Engineer: The target is a GST N-terminal domain-containing protein from a Clostridia bacterium: MLKLYGTTACPSCRRVLEFARKHNIEVEEKDISTDEQSVKEVLEIGGKRQVPLLVDESANISMYESEEIIDYLKQKYVKEDSLLD

The starting nanobody, numbered sequentially, is: QVQLQESGGGLVQAGGSLRLSCAVSGITISSYSMYWYRQAPGKQRELVAIIFRSGYEVYADSAKGRFTISRDNTKNTVYLQMDNLKPEDTAVYYCNARYSYLDYWGQGTQVTVSS

Predicted structure:
Amino acid sequence: MLKLYGTTACPSCRRVLEFARKHNIEVEEKDISTDEQSVKEVLEIGGKRQVPLLVDESANISMYESEEIIDYLKQKYVKEDSLLD
Amino acid sequence: QVQLQESGGGLVQAGGSLRLSCAVSGITISSYSMYWYRQAPGKQRELVAIIFRSGYEVYADSAKGRFTISRDNTKNTVYLQMDNLKPEDTAVYYCNARYSYLDYWGQGTQVTVSS
């Protein structure tokens, strides 16, 4: 299960979600602006109140920073396709 | 031709340490995100650690606090320092380089941790 902690006002969070949707990567969204439990989770998991935070439960990892999150999702969840570099 | 060659594996007692190396040729590692994976007998291959091009490091929960990924761009080599090893860490460890859709793998190095 993938979880993405973010807010609706966060452009970096939106970029991650758009990448996930484009590639049919299912992500549970957790909104820290309206959900105090999600704020506690971000602090507990990542160590700081910062978004986006990706949690990949299947790999037991978490990470900040939208560029690195997208790189990770591309490499693990995007199947080999017709796009060539 | 791109080659990734892991080394530094072996047999070690529980509580011990090993340093794995991944020597890379054919690409410049500073342009790639570098990964360590491991696969134990009868288990799926699992992620251990990542070092992104930016230098940002990510660790699987099983590795946090015990393992350290690093790289030396002048030697074009990636390392995995493994401390406080446990029998559960016994696996073949693989080095992997990624950029966009490019994907290169090493052959793996065996790590065996005895109790």

How does it sit?

Analyst: All structures and binding effects here are computed, not measured. CDR2 lies across the target's strand at Ile61 to Tyr64 and its helix at Glu68 to Tyr72. CDR1 and CDR3 meet target Gln75, and the framework touches target Asn60 and Ile61. Each mutant builds on, and is compared with, the best design so far: the incumbent.

Engineer: Binder Tyr101 rests against target Leu83. Should I worry about tryptophan in its place?

Analyst: Yes, binding is predicted to worsen. No reliable pose emerges; perhaps the larger ring fits poorly.

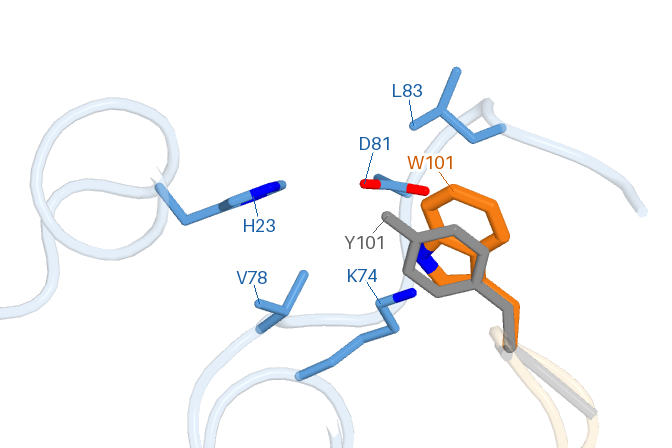
Tryptophan in place of Tyr101, overlaid near target Leu83, with old side chain gray, new orange and target blue. Each close-up shows one of several predicted models, with close polar atoms joined by dashes; the description keeps to bonds found in a majority of the models.

Engineer: Predict the effect of threonine, phenylalanine, arginine and lysine in place of Ser33, Ser54, Tyr59 and Tyr99, respectively. The serines hydrogen-bond to target Asp71 and Glu68; the tyrosines graze target Ile61 and Gln75.

Analyst: Complex formation is predicted to be disfavoured, with no dependable pose. Phenylalanine cannot replace serine's hydrogen bond, but any of the four could be responsible.

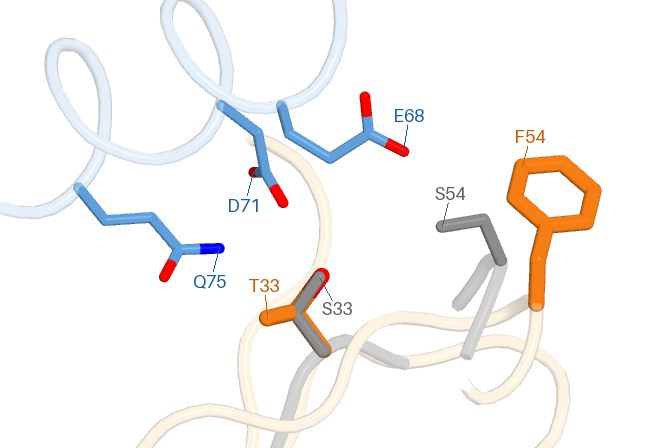
Phenylalanine at 54 and threonine at 33, overlaid near target Glu68 and Asp71.

Engineer: Arg98 packs against target Gln75 and hydrogen-bonds to its backbone. Would lysine in its place be better or worse?

Analyst: Better, the model predicts, making this the incumbent. Lysine keeps the packing but loses the hydrogen bond, so contacts don't explain the gain.

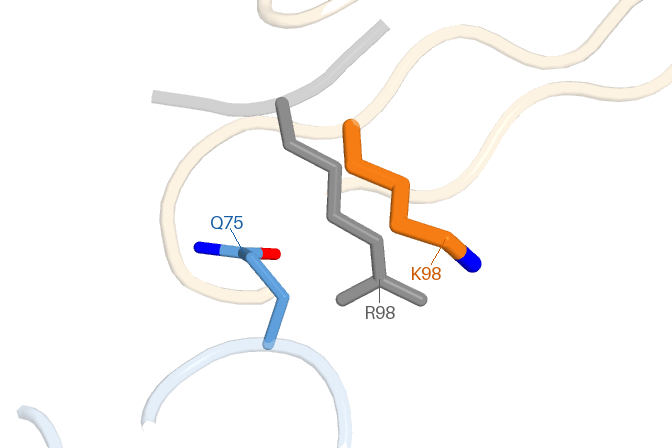
Lysine in place of Arg98, beside target Gln75.

Engineer: I only have budget for improvements. Does aspartate in place of Ser33, which hydrogen-bonds to target Asp71, qualify?

Analyst: It qualifies; predicted binding rises, and it becomes the incumbent. Asp33 and binder Tyr35 hydrogen-bond to target Gln75, binder Arg53 forms a salt bridge with target Asp71, and binder Tyr56 reaches target Met63. These gains probably outweigh having two aspartates close together and binder Phe52 leaving Asp71.

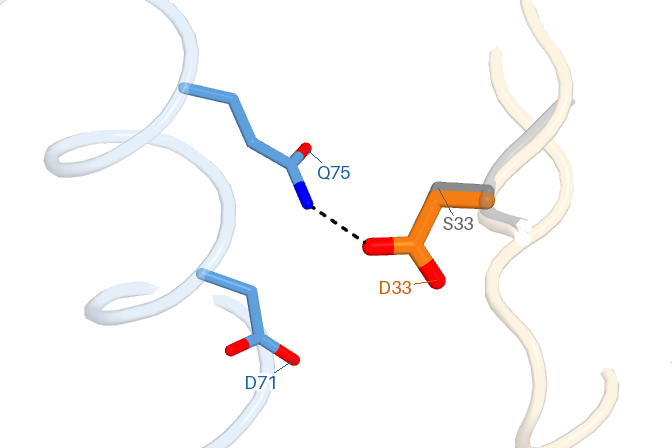
Aspartate in place of Ser33, near target Asp71 and Gln75.

Engineer: Could methionine, phenylalanine, glutamate and phenylalanine in place of Ile50, Tyr56, Val58 and Tyr101 wreck binding? They touch target Tyr72, Met63 to Glu65 plus Glu68, Ile61 plus Met63, and Leu83, respectively.

Analyst: Yes, predicted binding falls sharply, without a credible pose. Losing Tyr56's hydroxyl or placing charge against hydrophobic residues might contribute; neither is isolated.

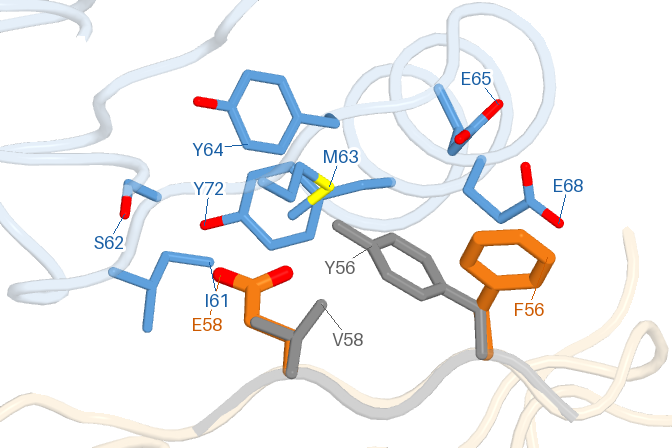
Phenylalanine at 56 and glutamate at 58, overlaid near target Ile61, Met63 and Tyr64.

Engineer: What is predicted for serine in place of Phe52, which nestles against target Met63, Glu68 and Tyr72?

Analyst: Complex formation is strongly disfavoured in the model, and the pose becomes uncertain. Serine presumably cannot cover the surface the ring does.

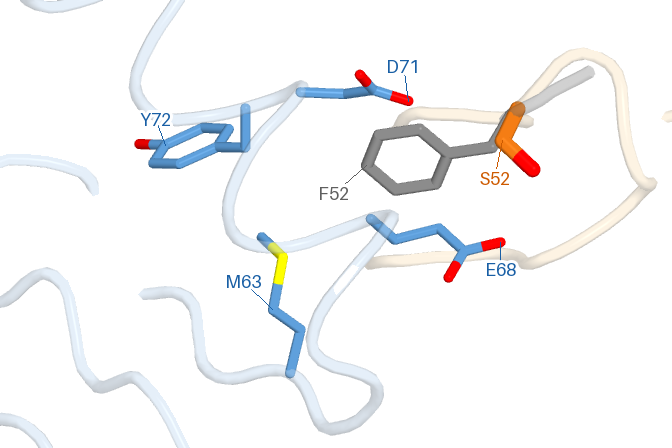
Serine in place of Phe52, overlaid near target Met63, Glu68 and Tyr72.

Engineer: Hypothetically, would lysine in place of Arg53, the salt-bridge partner of target Asp71, help or hurt?

Analyst: Neither, by prediction, so the incumbent stays. The bridge persists, suggesting either positive side chain serves.

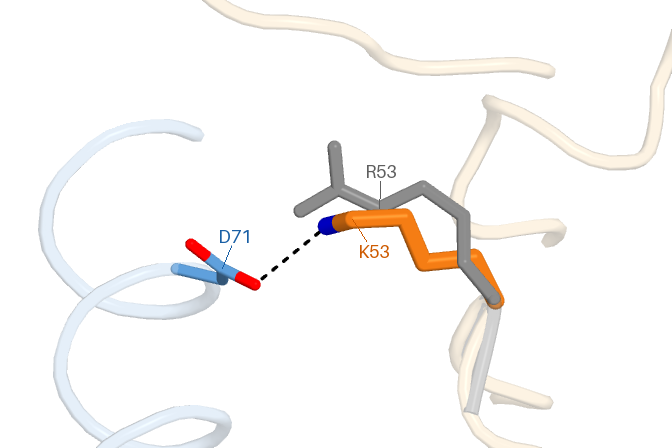
Lysine in place of Arg53, beside target Asp71.

Engineer: Does that substitution earn my budget alongside alanine, histidine and serine in place of Val58, Tyr101 and Asp103? Val58 touches target Ile61 and Met63, Tyr101 touches target Leu83, and Asp103 has no lasting contact.

Analyst: It does; predicted binding goes up, and all four carry forward. Lys53 and Ala58 retain the old contacts, His101 adds target Glu80, and Ser103 stays clear. Binder Ile50 gains target Ile61, while framework Lys64 hydrogen-bonds to target Ser62 and the Ile45 backbone. Smaller alanine may allow closer seating, but no substitution can take sole credit.

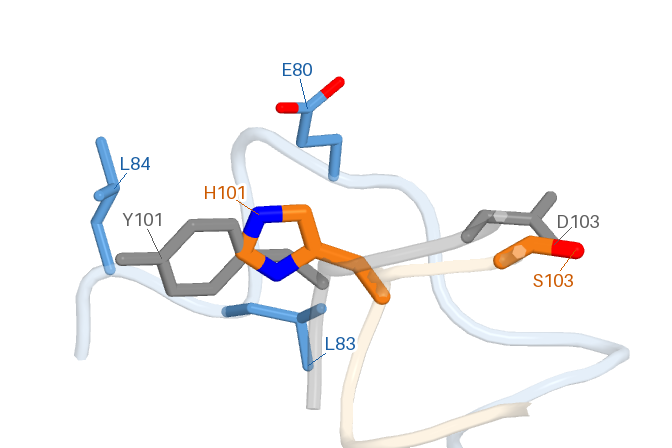
Histidine at 101 and serine at 103, with target Glu80 and Leu83.

Engineer: Should valine, isoleucine, methionine and phenylalanine in place of Phe52, Lys53, Ser54 and Tyr59 worry me? The first three provide packing around target Met63, the Asp71 bridge and the Glu68 hydrogen bond; Tyr59 skims the target's strand.

Analyst: Yes, predicted binding is far worse, with no trustworthy pose. Removing a ring and two polar partners together probably costs too much.

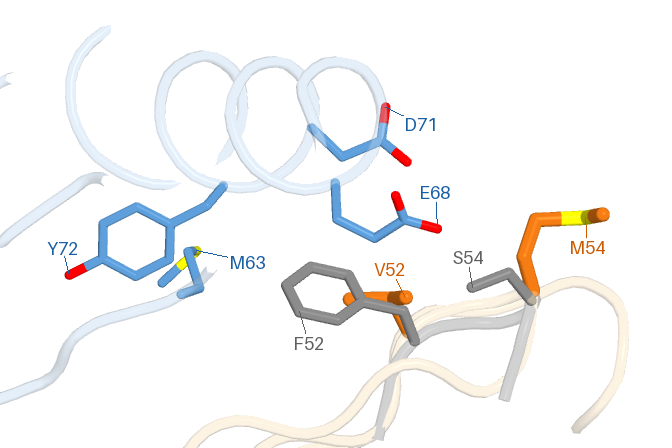
Valine at 52 and methionine at 54, overlaid near target Met63, Glu68 and Tyr72.

Engineer: Predict the outcome of isoleucine in place of Tyr56, which contacts target Met63, Tyr64, Glu65 and Glu68 and hydrogen-bonds to Tyr64's backbone.

Analyst: Complex formation is predicted to suffer greatly. Isoleucine keeps only the glutamates, probably lacking the reach and the hydroxyl. Binder Asp33 and Tyr35 also lose their bonds to target Gln75, though binder Ser100's backbone gains one.

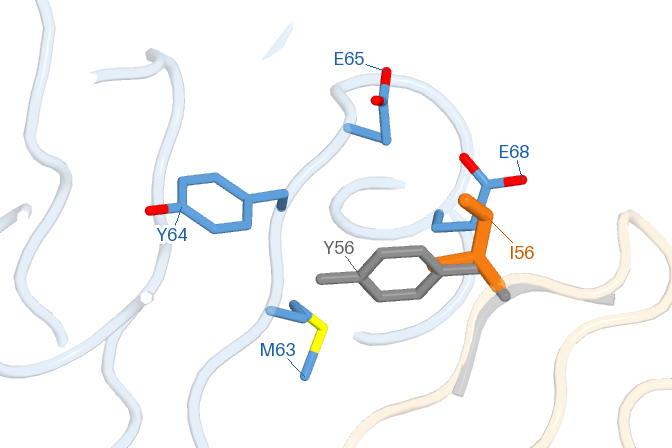
Isoleucine in place of Tyr56, near target Tyr64, Glu65 and Glu68.

Engineer: Would glutamine in place of that same Tyr56 be better or worse?

Analyst: Much worse, by prediction. It touches only target Glu68, and binder Phe52 and Ala58 lose target Met63. Polarity alone apparently cannot replace the ring.

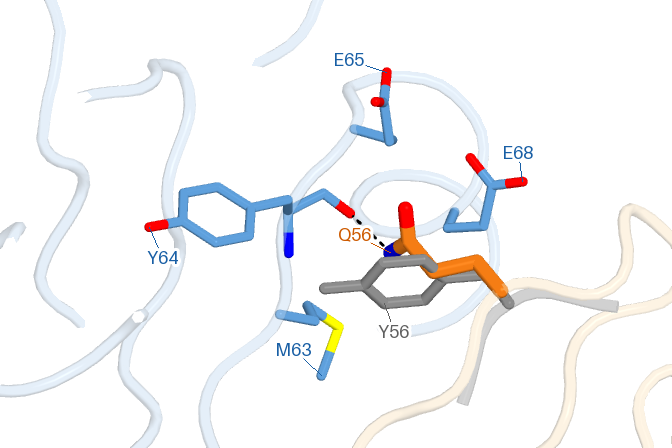
Glutamine in place of Tyr56, near target Met63 and Glu68.

Engineer: Do valine, tyrosine, arginine and leucine in place of Tyr35, Ile50, Tyr56 and Ala58 merit funding? Besides Tyr56's contacts, that involves Tyr35's bond to target Gln75 and the other two's packing around target Ile61.

Analyst: They don't; predicted binding plunges, and no pose is convincing. Losing Tyr56 could suffice, though crowding at 50 and 58 is also possible.

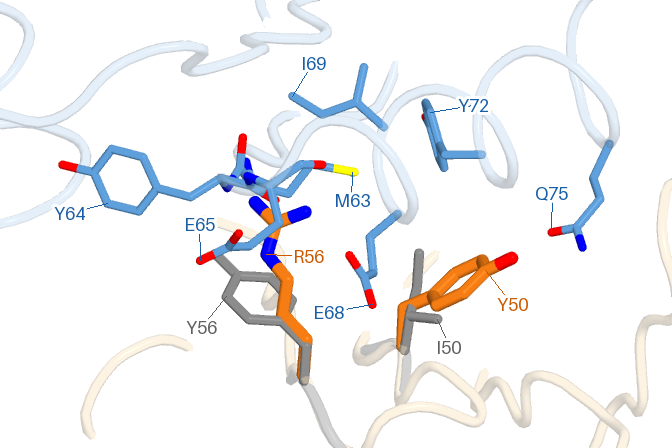
Arginine at 56 and tyrosine at 50, overlaid near target Met63, Glu68 and Tyr72.

Engineer: Are threonine, lysine, glutamate and serine in place of Asp33, Phe52, Tyr56 and Tyr99 a worry? Asp33 bonds to target Gln75, the next two share target Met63 and Glu68, and Tyr99 lacks steady contact.

Analyst: Yes, binding is predicted to worsen greatly, with the placement unresolved. Both CDR2 rings give way to charges, a plausible but unisolated cause.

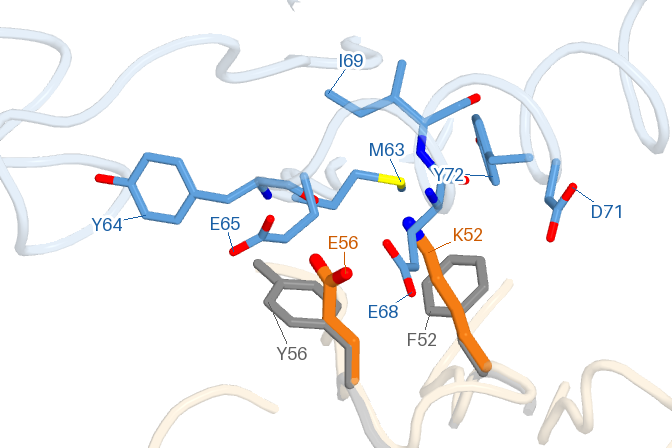
Glutamate at 56 and lysine at 52, overlaid near target Met63, Glu65 and Glu68.

Engineer: What is forecast for glycine, glutamate, phenylalanine and alanine in place of Asp33, Tyr35, Tyr59 and Ser100? The first two bond to target Gln75; the others brush the target's strand and its Lys74, Gln75 and Leu83, respectively.

Analyst: Complex formation is predicted to be disfavoured. Gly33 loses contact, and binder Lys53 loses its bridge. Binder Glu35 and Tyr37 engage target Lys76, but binder Lys98 sits near that like charge. Phe59 changes little, and Ala100's backbone bonds to Gln75. The new contacts apparently fail to compensate.

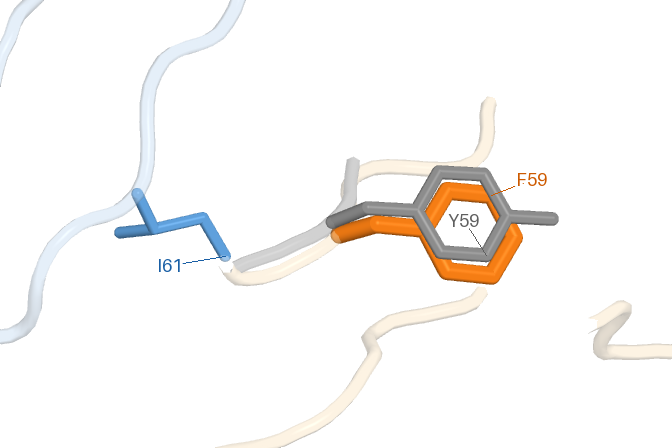
Phenylalanine in place of Tyr59, near target Ile61.

Engineer: Would asparagine in place of that lightly touching Ser100 help or hurt?

Analyst: Neither, the model says, so it isn't kept. Its backbone bonds to target Gln75 while binder Asp33 and Tyr35 let go, possibly an even trade.

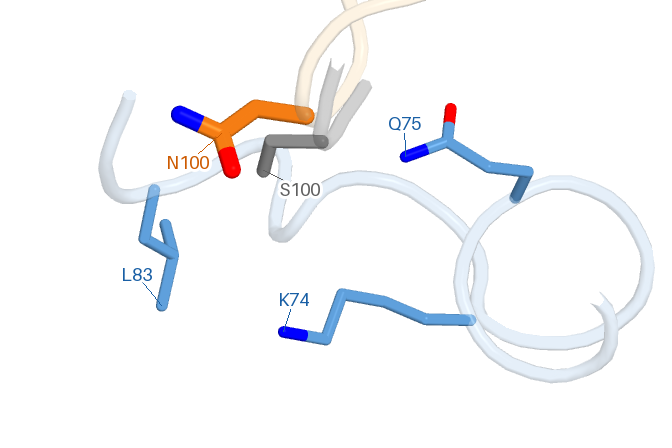
Asparagine in place of Ser100, near target Lys74, Gln75 and Leu83.

Engineer: Is asparagine in place of Tyr35, hydrogen-bonded to target Gln75, worth buying?

Analyst: It isn't; predicted binding drops steeply. Asn35 makes no stable contact, binder Tyr56 loses target Met63, and binder His101 loses target Leu83. Since the previous mutant tolerates losing that bond, tyrosine's bulk may matter too.

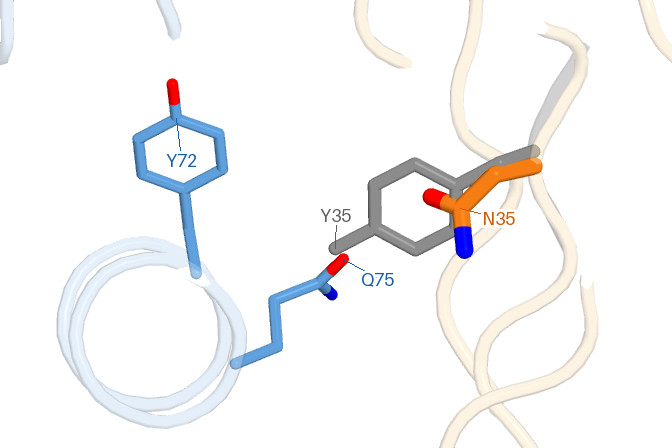
Asparagine in place of Tyr35, near target Tyr72 and Gln75.

Engineer: Might histidine in place of Tyr99, which has no steady contact, spoil binding?

Analyst: No, predicted binding is about unchanged, and the incumbent stays. Histidine only grazes target Gln75, suggesting a peripheral position.

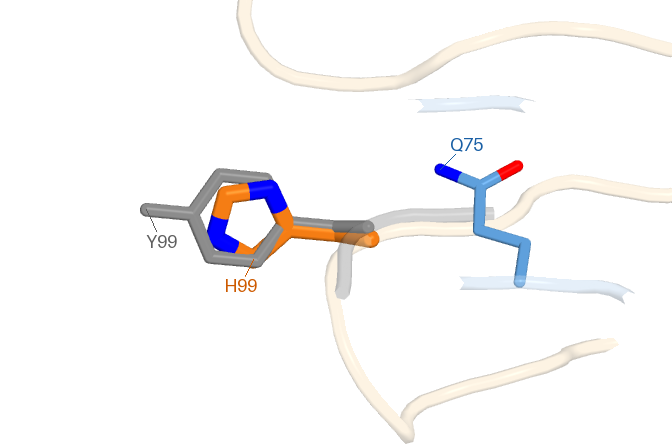
Histidine in place of Tyr99, near target Gln75.

Engineer: Predict the effect of methionine in place of Phe52, against target Met63, Glu68 and Tyr72.

Analyst: Complex formation is predicted to be strongly disfavoured, with no firm pose. Methionine is hydrophobic too, so the flat, rigid ring probably matters.

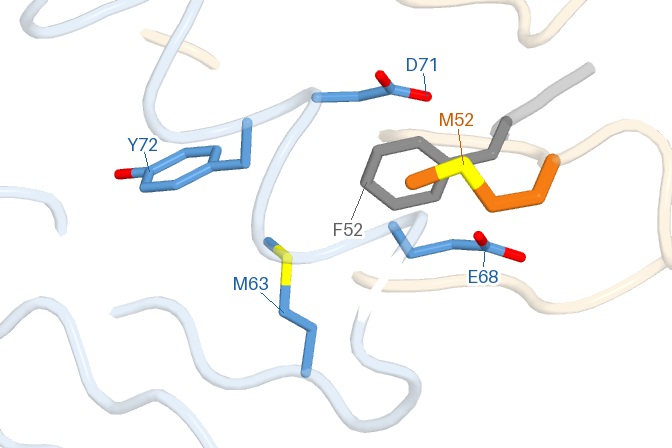
Methionine in place of Phe52, overlaid near target Met63, Glu68 and Tyr72.

Engineer: Which design comes out best?

Analyst: The one carrying Asp33, Lys53, Ala58, Lys98, His101 and Ser103. It is predicted to bind far better than the start, with moderate confidence in its interface: QVQLQESGGGLVQAGGSLRLSCAVSGITISSYDMYWYRQAPGKQRELVAIIFKSGYEAYADSAKGRFTISRDNTKNTVYLQMDNLKPEDTAVYYCNAKYSHLSYWGQGTQVTVSS

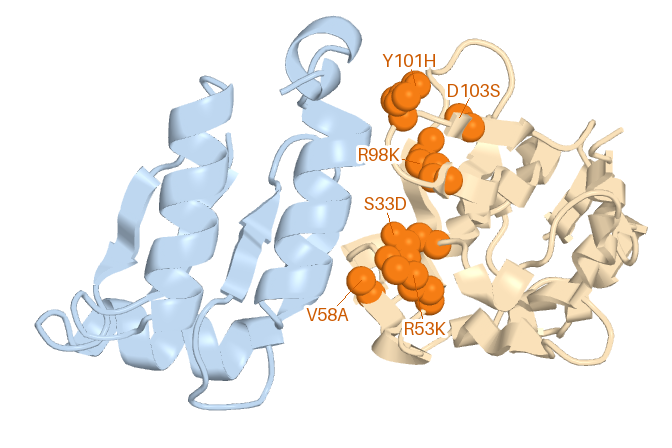
The final complex, target pale blue and binder pale orange, with substituted side chains as orange spheres.

Engineer: What does this target want?

Analyst: The predictions favor three binder aromatics: Phe52 against target Met63, Glu68 and Tyr72, Tyr56 along target Met63 to Glu65, and Tyr35 at target Gln75. Around them, they favor Asp33 and Lys98 at Gln75, and a positive residue at 53 facing target Asp71. Ala58 and His101 suit the target's hydrophobic strand and Leu83, though that evidence comes from a combined mutant. Binder positions 99 and 100 tolerate the single substitutions tried. Avoid tryptophan at 101 and, above all, nonaromatic replacements at 35, 52 and 56.